# Designing a minibinder for a Chloroflexota STAS/SEC14 domain-containing protein

Target sequence: MPITQKFEANGRIVCVKMADPWTVDEMLAAFKEAERHLEAATKPIHMLVDMREAVRTTHGALRAREAPVLRHPMGGEIAVFGINLAGRILAETVLRLARFQRAHFFETEAEARAYLNKLIAEEAQV

Starting binder: MSKNKKLSKKGKKKEKRMKKYKNSIDKIQDQIDELKEKQEEEPDEEYRKEIKKLDKKQDKVFDKLEKVAQQ

This is the structural model for those sequences.
Amino acid sequence: MPITQKFEANGRIVCVKMADPWTVDEMLAAFKEAERHLEAATKPIHMLVDMREAVRTTHGALRAREAPVLRHPMGGEIAVFGINLAGRILAETVLRLARFQRAHFFETEAEARAYLNKLIAEEAQV
Amino acid sequence: MSKNKKLSKKGKKKEKRMKKYKNSIDKIQDQIDELKEKQEEEPDEEYRKEIKKLDKKQDKVFDKLEKVAQQ
């Protein structure tokens, strides 16, 4: 499976790992599965995206700008790590066109997880 | 800057081309955003037509960006 998903932190983080070769259809299918969990959510669900094994995109990545997961009210922040420069330029471009401002890029998994865990802790104090 | 020290000559050329296409896409999006704001203030079919034209142009530039990214 080039794209895998699992939920962590009691359902507060969906962890997505992308590995070449992957397709936009597979990515959109993963996003659709995540939407089902957002519909049941009572708190934001954040996303941790592992791109360490994804060195290229397939044709049609712009289709992701229309993904309902990016507009869902229970969709939280997206933390991406391990992305190469070409991938980051593409991702930032698609996200800009999707008008999605809650994406953050990190060098390491530890930094990305620390960011999301901080958000969850802050949300618990409200 | 730190990542440029590790890029090959081919990799530096790829990065430059990608950034050029990204800048073009950003400029087109700025034009689209401006027209959409005008459309909200003063609905006019010519704004809709120009937005469609810019959307198509943007898609073509994105295809070029995506091709470079895959090289």

All structures and outcomes here are computed predictions, and none has been tested by experiment.

## Design 1

Q: The starting binder is our first reference, the design to beat. Its first helix touches target Leu97 with Gln29 and target Arg96 with Asp30, while second-helix Leu65 rests on target Leu90 and Thr93. What do Q29D, D30E and L65W do?

A: The design ranks far lower. Asp29 gains a salt bridge to target Arg99, but Glu30 loses Arg96. Trp65 also reaches target Ile89, and its bulk may displace the first helix, which loses contacts at positions 15, 18 and 19.

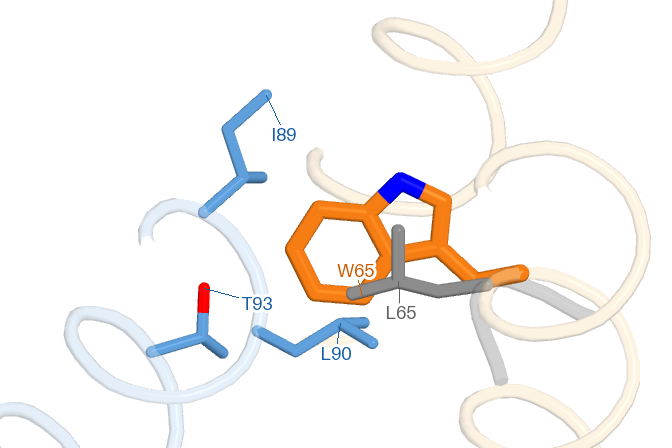
L65W beside Ile89, Leu90 and Thr93, with the old side chain gray, the new one orange and target residues blue. Each close-up shows one of several predicted models, with close polar atoms joined by dashes; the discussion ignores those that don't recur across predictions.

## Design 2

Q: Binder Lys19 leans on target Ile89. On the second helix, Asp59 grazes target Leu62 and Arg65, and Glu66 hydrogen-bonds to the target's loop backbone at Gly60 and Ala61. How do K19A, D59N and E66L fare?

A: They are predicted to destabilize the complex greatly. Ala19 loses contact, Asn59 meets target His59, and Leu66 moves to target Thr57 and Ala86. These new partners suggest that the binder has slipped.

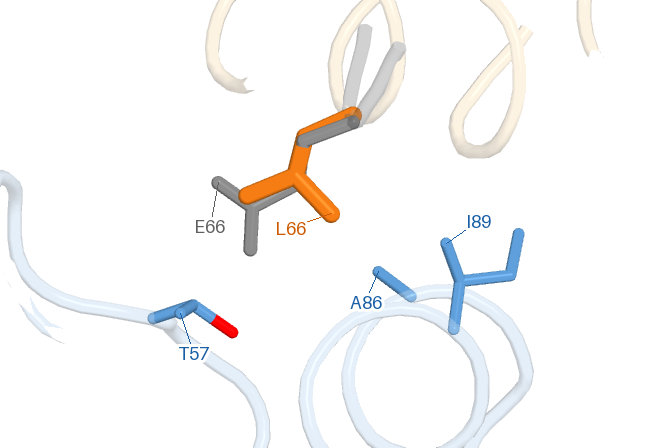
E66L near target Thr57, Ala86 and Ile89, with the old binder superimposed on the new pose.

## Design 3

Q: Binder Asp33 pairs with target Arg99, while Glu66 holds the target's Thr57–Gly60 loop and Gln70, near the binder's end, brushes it. What follows from D33Y, E66D and Q70N?

A: The modelled interaction gets much weaker. Tyr33 touches Arg99 without a charge to pair with it. Asp66 and Asn70 hydrogen-bond to target His59 and Thr57, but the shorter acid apparently cannot reach the loop's backbone.

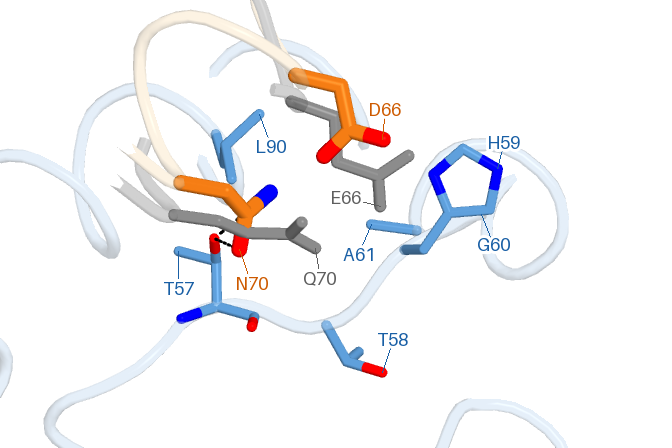
E66D and Q70N along target residues Thr57 to Ala61.

## Design 4

Q: Binder Leu7, in the opening loop, skims target Leu85. Asp59 and Gln70 lie just as lightly near target Leu62 and Thr57. Do L7Y, D59E and Q70R matter?

A: The ranking is essentially unchanged. Tyr7 finds no lasting partner, Glu59 reaches Leu62, and Arg70 touches Thr57 and hydrogen-bonds to target His59. Added contacts at the rim seem to count for little here.

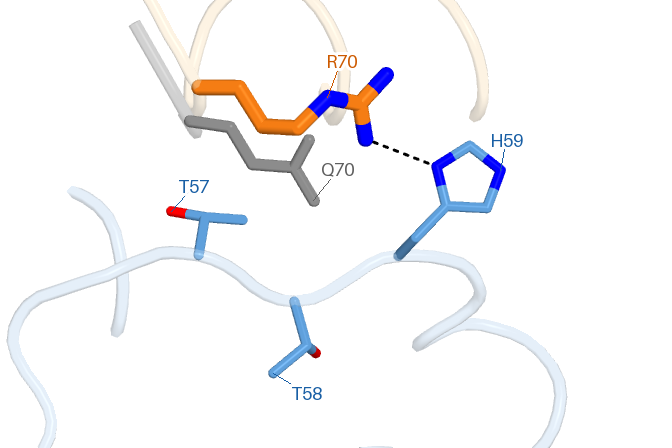
Q70R beside target Thr57, Thr58 and His59.

## Design 5

Q: Binder Asp30 pairs with target Arg96, little Ala69 sits against target Leu90, and Gln70 borders the target loop. What happens with D30W, A69W and Q70H?

A: The set is computed to be very unfavorable. Trp30 gives up the salt bridge and gains nothing. His70 lines the loop, and Trp69 spreads over target Ala86, Gly87 and Leu90, perhaps crowding a spot suited to a small residue.

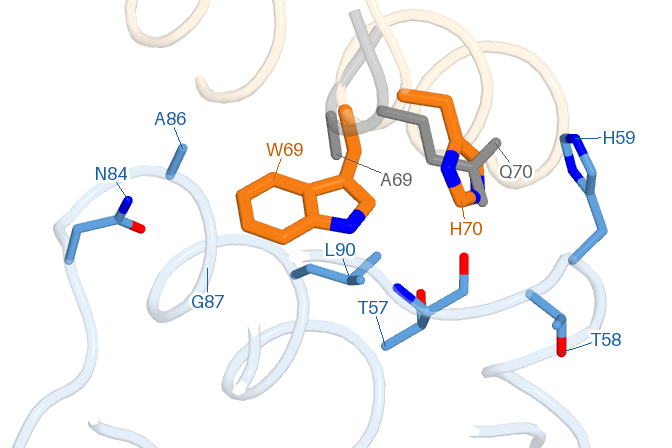
A69W and Q70H near target Thr57, His59, Ala86, Gly87 and Leu90.

## Design 6

Q: Binder Lys3 is free in the opening loop, first-helix Lys22 lies on target Ile89 and Glu92, and second-helix Phe62 covers target Ala61, Leu62, Leu90, Thr93 and Val94. How do K3L, K22E and F62M compare?

A: The design ranks far lower. Leu3 touches target Arg88, and Met62 keeps only Leu62 and Leu90. Glu22 turns to target Arg96 while binder Asp30 loses it, so the acids may be competing.

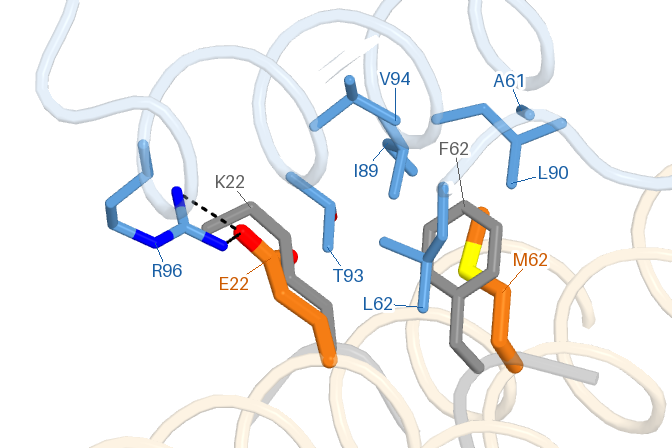
F62M and K22E near target Leu62, Ile89, Leu90, Thr93 and Arg96.

## Design 7

Q: Binder Leu7 and first-helix Glu15 lie by target Leu85, Lys22 by target Ile89 and Glu92, and Asp30 by target Arg96. What about L7F, E15S, K22D and D30E?

A: They are predicted to diminish binding sharply. Phe7, Ser15 and Glu30 make no lasting contact. Asp22 bonds to target Thr93 and Arg96 but leaves Ile89, whose greasy side chain probably suits lysine's long stem better.

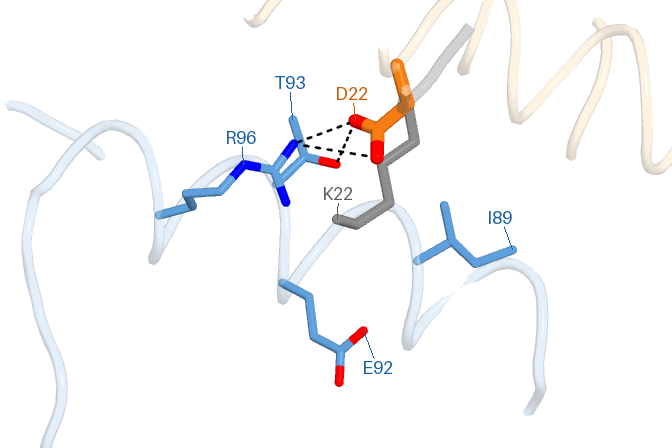
K22D among target Ile89, Glu92, Thr93 and Arg96.

## Design 8

Q: Binder Glu15 touches target Leu85. On the second helix, Gln58 touches target Leu97 and Phe62 covers the hydrophobic patch around target Leu62 and Leu90. What results from E15Y, Q58R and F62E?

A: The design ranks higher and becomes the reference. Tyr15 covers Leu85 and target Ala86, and binder Met18 now reaches Leu90. Glu62 keeps Leu62 and forms a salt bridge with target Arg65. These gains plausibly outweigh losing the phenyl ring and placing Arg58 near the like-charged Arg65, though no mutation is isolated.

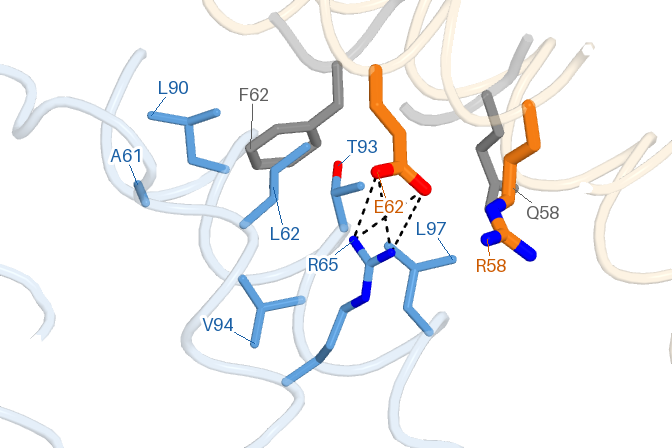
F62E and Q58R near target Leu62, Arg65, Leu90 and Leu97.

## Design 9

Q: On the binder's first helix, Tyr15 covers target Leu85 and Ala86, Ile25 meets target Thr93 and Leu97, and Asp26 grazes target Arg96. Binder Arg58 faces target Arg65. What do Y15M, I25V, D26A and R58E change?

A: The modelled interaction stays about as strong. Met15, Val25 and Ala26 keep the same partners, suggesting that other nonpolar side chains can serve there. Glu58 removes the charge repulsion, with no net benefit evident.

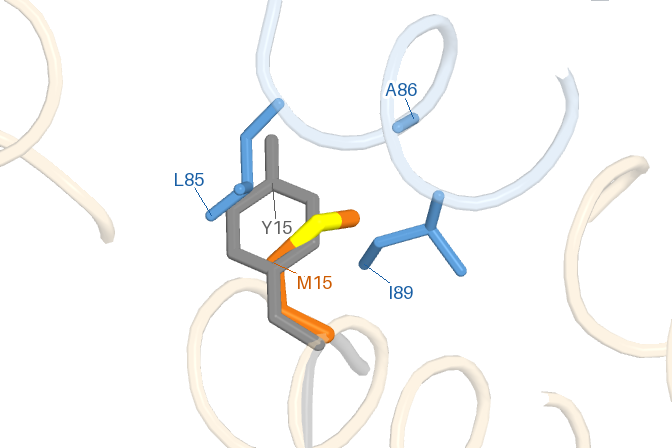
Y15M beside target Leu85, Ala86 and Ile89.

## Design 10

Q: Binder Lys22 lies on target Ile89 and Glu92, Glu62 pairs with target Arg65, and Leu65 rests on target Leu90 and Thr93. Where do K22S, E62Q and L65R lead?

A: They are predicted to destabilize the complex severely. Ser22 hardly reaches Ile89, and neutral Gln62 loses the salt bridge. The binder's new Arg65 hydrogen-bonds to Thr93 but brings a charge against Ile89 and Leu90, which is probably costly.

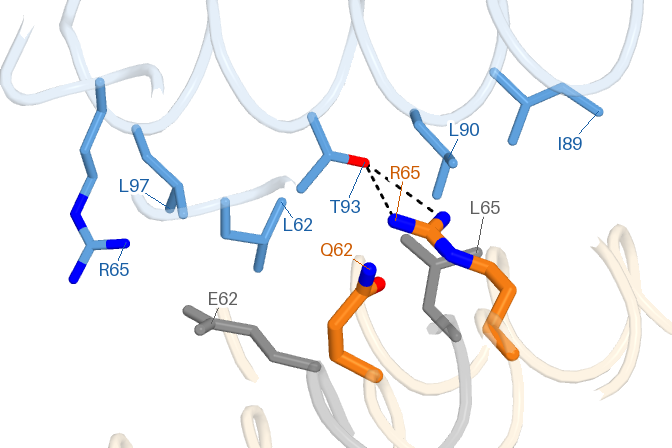
L65R and E62Q near target Leu62, Arg65, Ile89, Leu90 and Thr93.

## Design 11

Q: Binder Asp30 pairs with target Arg96. On the second helix, Asp59 skims target Arg65, Leu65 meets target Leu90 and Thr93, and Gln70 touches target Thr57. How do D30L, D59E, L65D and Q70M fare?

A: The design ranks far lower, and its placement is too uncertain to assign contacts. An acid against Leu90 is a likely culprit, as is the loss of the charge facing Arg96.

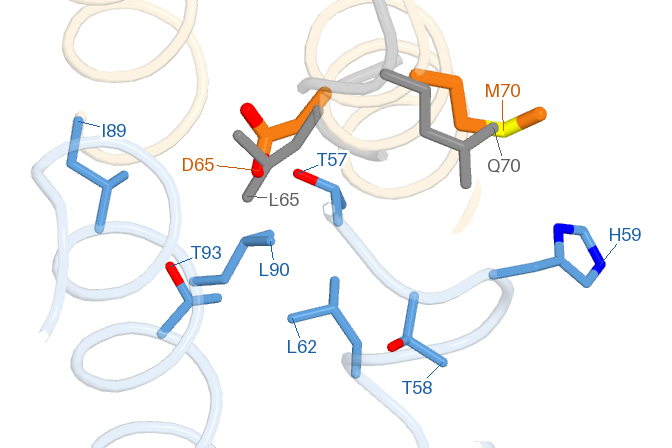
L65D and Q70M superimposed on the reference pose, near target Thr57, Leu90 and Thr93.

## Design 12

Q: On the binder's first helix, Lys19 touches target Ile89, Ile25 meets target Thr93 and Leu97, and Asp26 grazes target Arg96. Binder Arg58 faces target Arg65. What comes of K19F, I25V, D26P and R58H?

A: The set is computed to be strongly unfavorable. Phe19 and Val25 keep their partners, Pro26 touches Arg96, and His58 skims Leu97. These contacts explain little, but a mid-helix proline may distort the backbone, and binder Gln29 and Asp33 both lose Arg96.

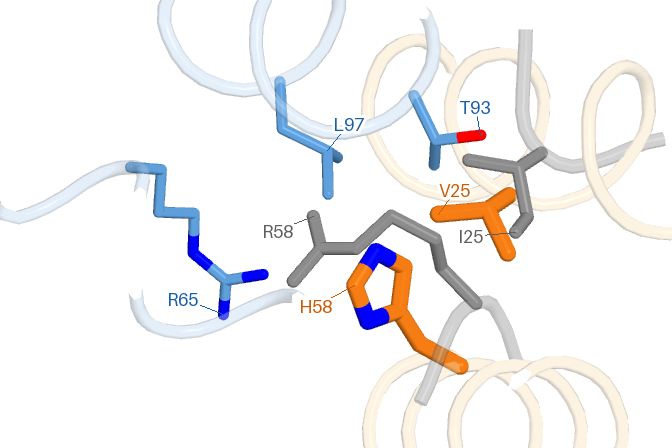
I25V and R58H near target Arg65, Thr93 and Leu97.

## Design 13

Q: First-helix Met18 of the binder spans target Ala86, Ile89 and Leu90. Binder Ala69 fits against target Leu90 and Thr57, and Gln70 also touches Thr57. What is the effect of M18V, A69K and Q70L?

A: The ranking drops steeply, and no reliable placement emerges. Valine probably lacks methionine's reach, while lysine brings length and charge into alanine's snug spot.

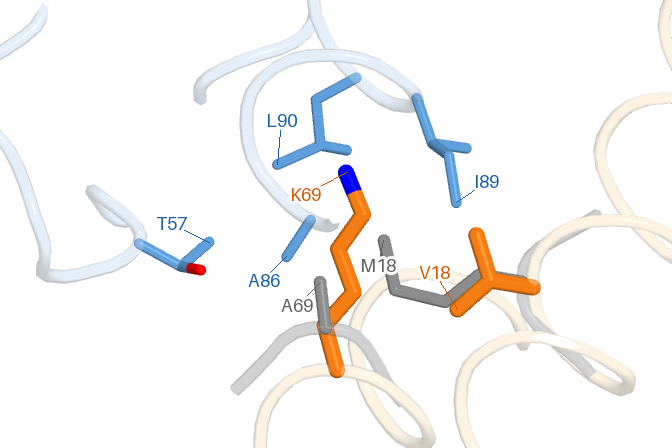
M18V and A69K superimposed on the reference pose, near target Thr57, Ala86, Ile89 and Leu90.

## Design 14

Q: Binder Met18 spans target Ala86, Ile89 and Leu90. Farther along its helix, Gln29 touches target Arg96 and Leu97, and Asp33 pairs with target Arg96 and Arg99. How do M18E, Q29F and D33E do?

A: The modelled interaction gets weaker. Phe29 adds Arg99, but Glu33 loses Arg96 and Glu18 keeps only Ile89. A carboxylate is probably a poor substitute for methionine on this nonpolar surface.

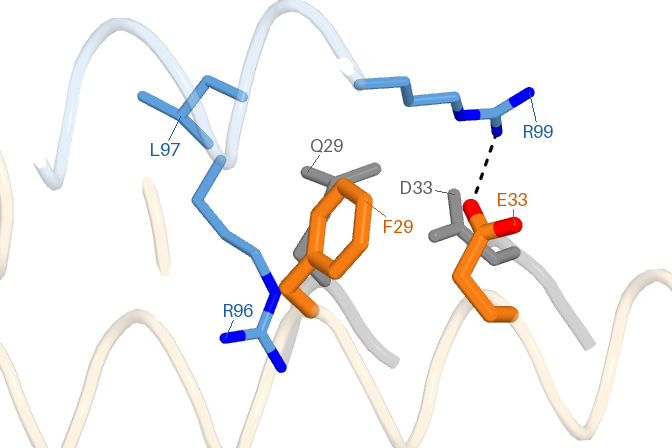
Q29F and D33E beside target Arg96, Leu97 and Arg99.

## Design 15

Q: Binder Tyr15 covers target Leu85 and Ala86, Lys22 lies on target Ile89 and Glu92, and Glu66 hydrogen-bonds to the backbone of target Gly60 and Leu62. What happens with Y15E, K22R and E66L?

A: Predicted binding is greatly diminished, although Arg22 forms a salt bridge with Glu92. Glu15 loses Ala86, and Leu66 touches only Leu62, perhaps offering too little packing to replace the hydrogen bonds.

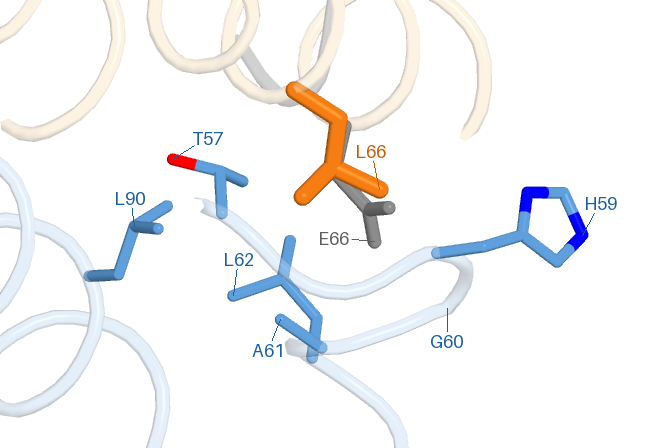
E66L near target His59, Gly60, Ala61 and Leu62.

## Design 16

Q: Binder Met1, at the tip, and first-helix Lys36 have no lasting partners. Glu66 bonds to the backbone of target Gly60 and Leu62, and Gln70 touches target Thr57. What do M1S, K36D, E66M and Q70L bring?

A: They are predicted to boost binding, making this the new reference. Ser1 stays free, while Asp36 pairs with target Arg99. Met66 lies against target Ala61 and Leu62, and Leu70 against Thr57 and target His59. Flexible methionine may fit where branched leucine did not, but the new salt bridge could equally explain the gain.

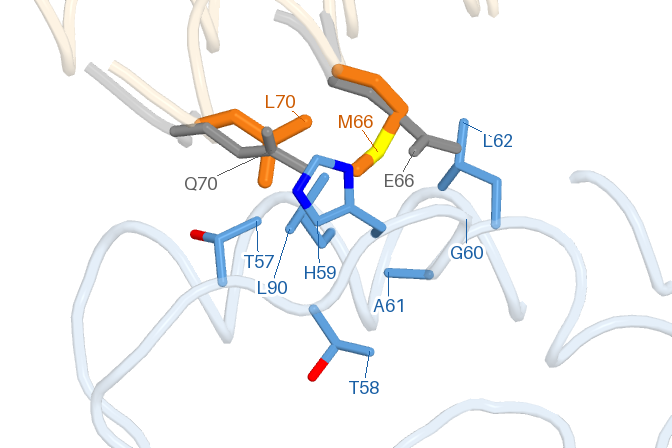
E66M and Q70L along target residues Thr57 to Leu62.

## Design 17

Q: Binder Ser2 is free in the opening loop, Lys19 leans on target Ile89, and Asp30 pairs with target Arg96. How do S2R, K19L and D30T compare?

A: The design ranks about level, so the reference stays. Arg2 is also free, Leu19 keeps Ile89, and Thr30 hydrogen-bonds to Arg96. A small polar partner may suffice now that binder Asp33 and Asp36 supply charge nearby.

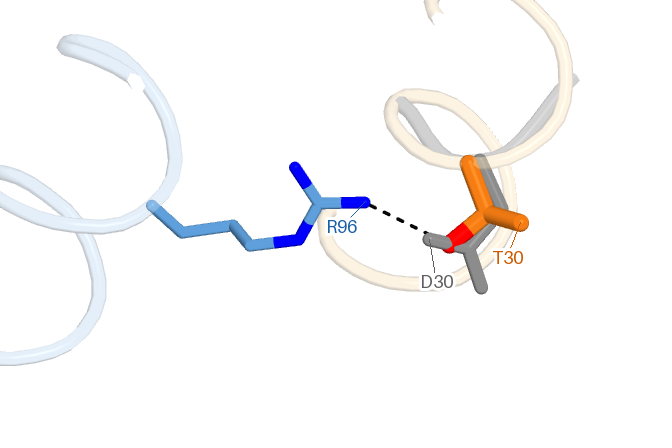
D30T beside target Arg96.

## The best design and what the target wants

Design 16 ranks highest, with a confidently predicted interface. It carries E15Y, Q58R and F62E from design 8, plus M1S, K36D, E66M and Q70L.

Final binder: SSKNKKLSKKGKKKYKRMKKYKNSIDKIQDQIDELDEKQEEEPDEEYRKEIKKLDKKRDKVEDKLMKVALQ

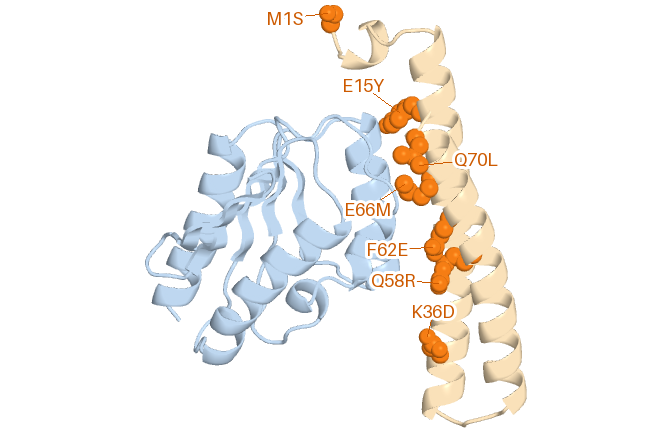
The final complex, with the target pale blue, the binder pale orange and side chains that differ from the start as orange spheres.

Because mutations always came in groups, lessons about single positions are inferences. The predictions favor nonpolar cover for the target helix bearing Leu85, Ala86, Ile89, Leu90 and Thr93. The binder supplies it with tyrosine or methionine at 15, Met18, the stem of Lys22, isoleucine or valine at 25, Leu65 and a small Ala69.

Around that core, they favor acids facing the target's arginines: binder Glu62 for Arg65, and Asp33 and Asp36 for the Arg96–Arg99 pair, with aspartate or threonine at 30. Binder Met66 and Leu70 suit the target's Thr57–Leu62 stretch, while the binder's opening loop appears to matter little.

The predictions argue against charge at binder positions 18, 65 and 69, tryptophan at 65 or 69, short or acidic residues at 22, leucine or aspartate at 66, and proline within the first helix.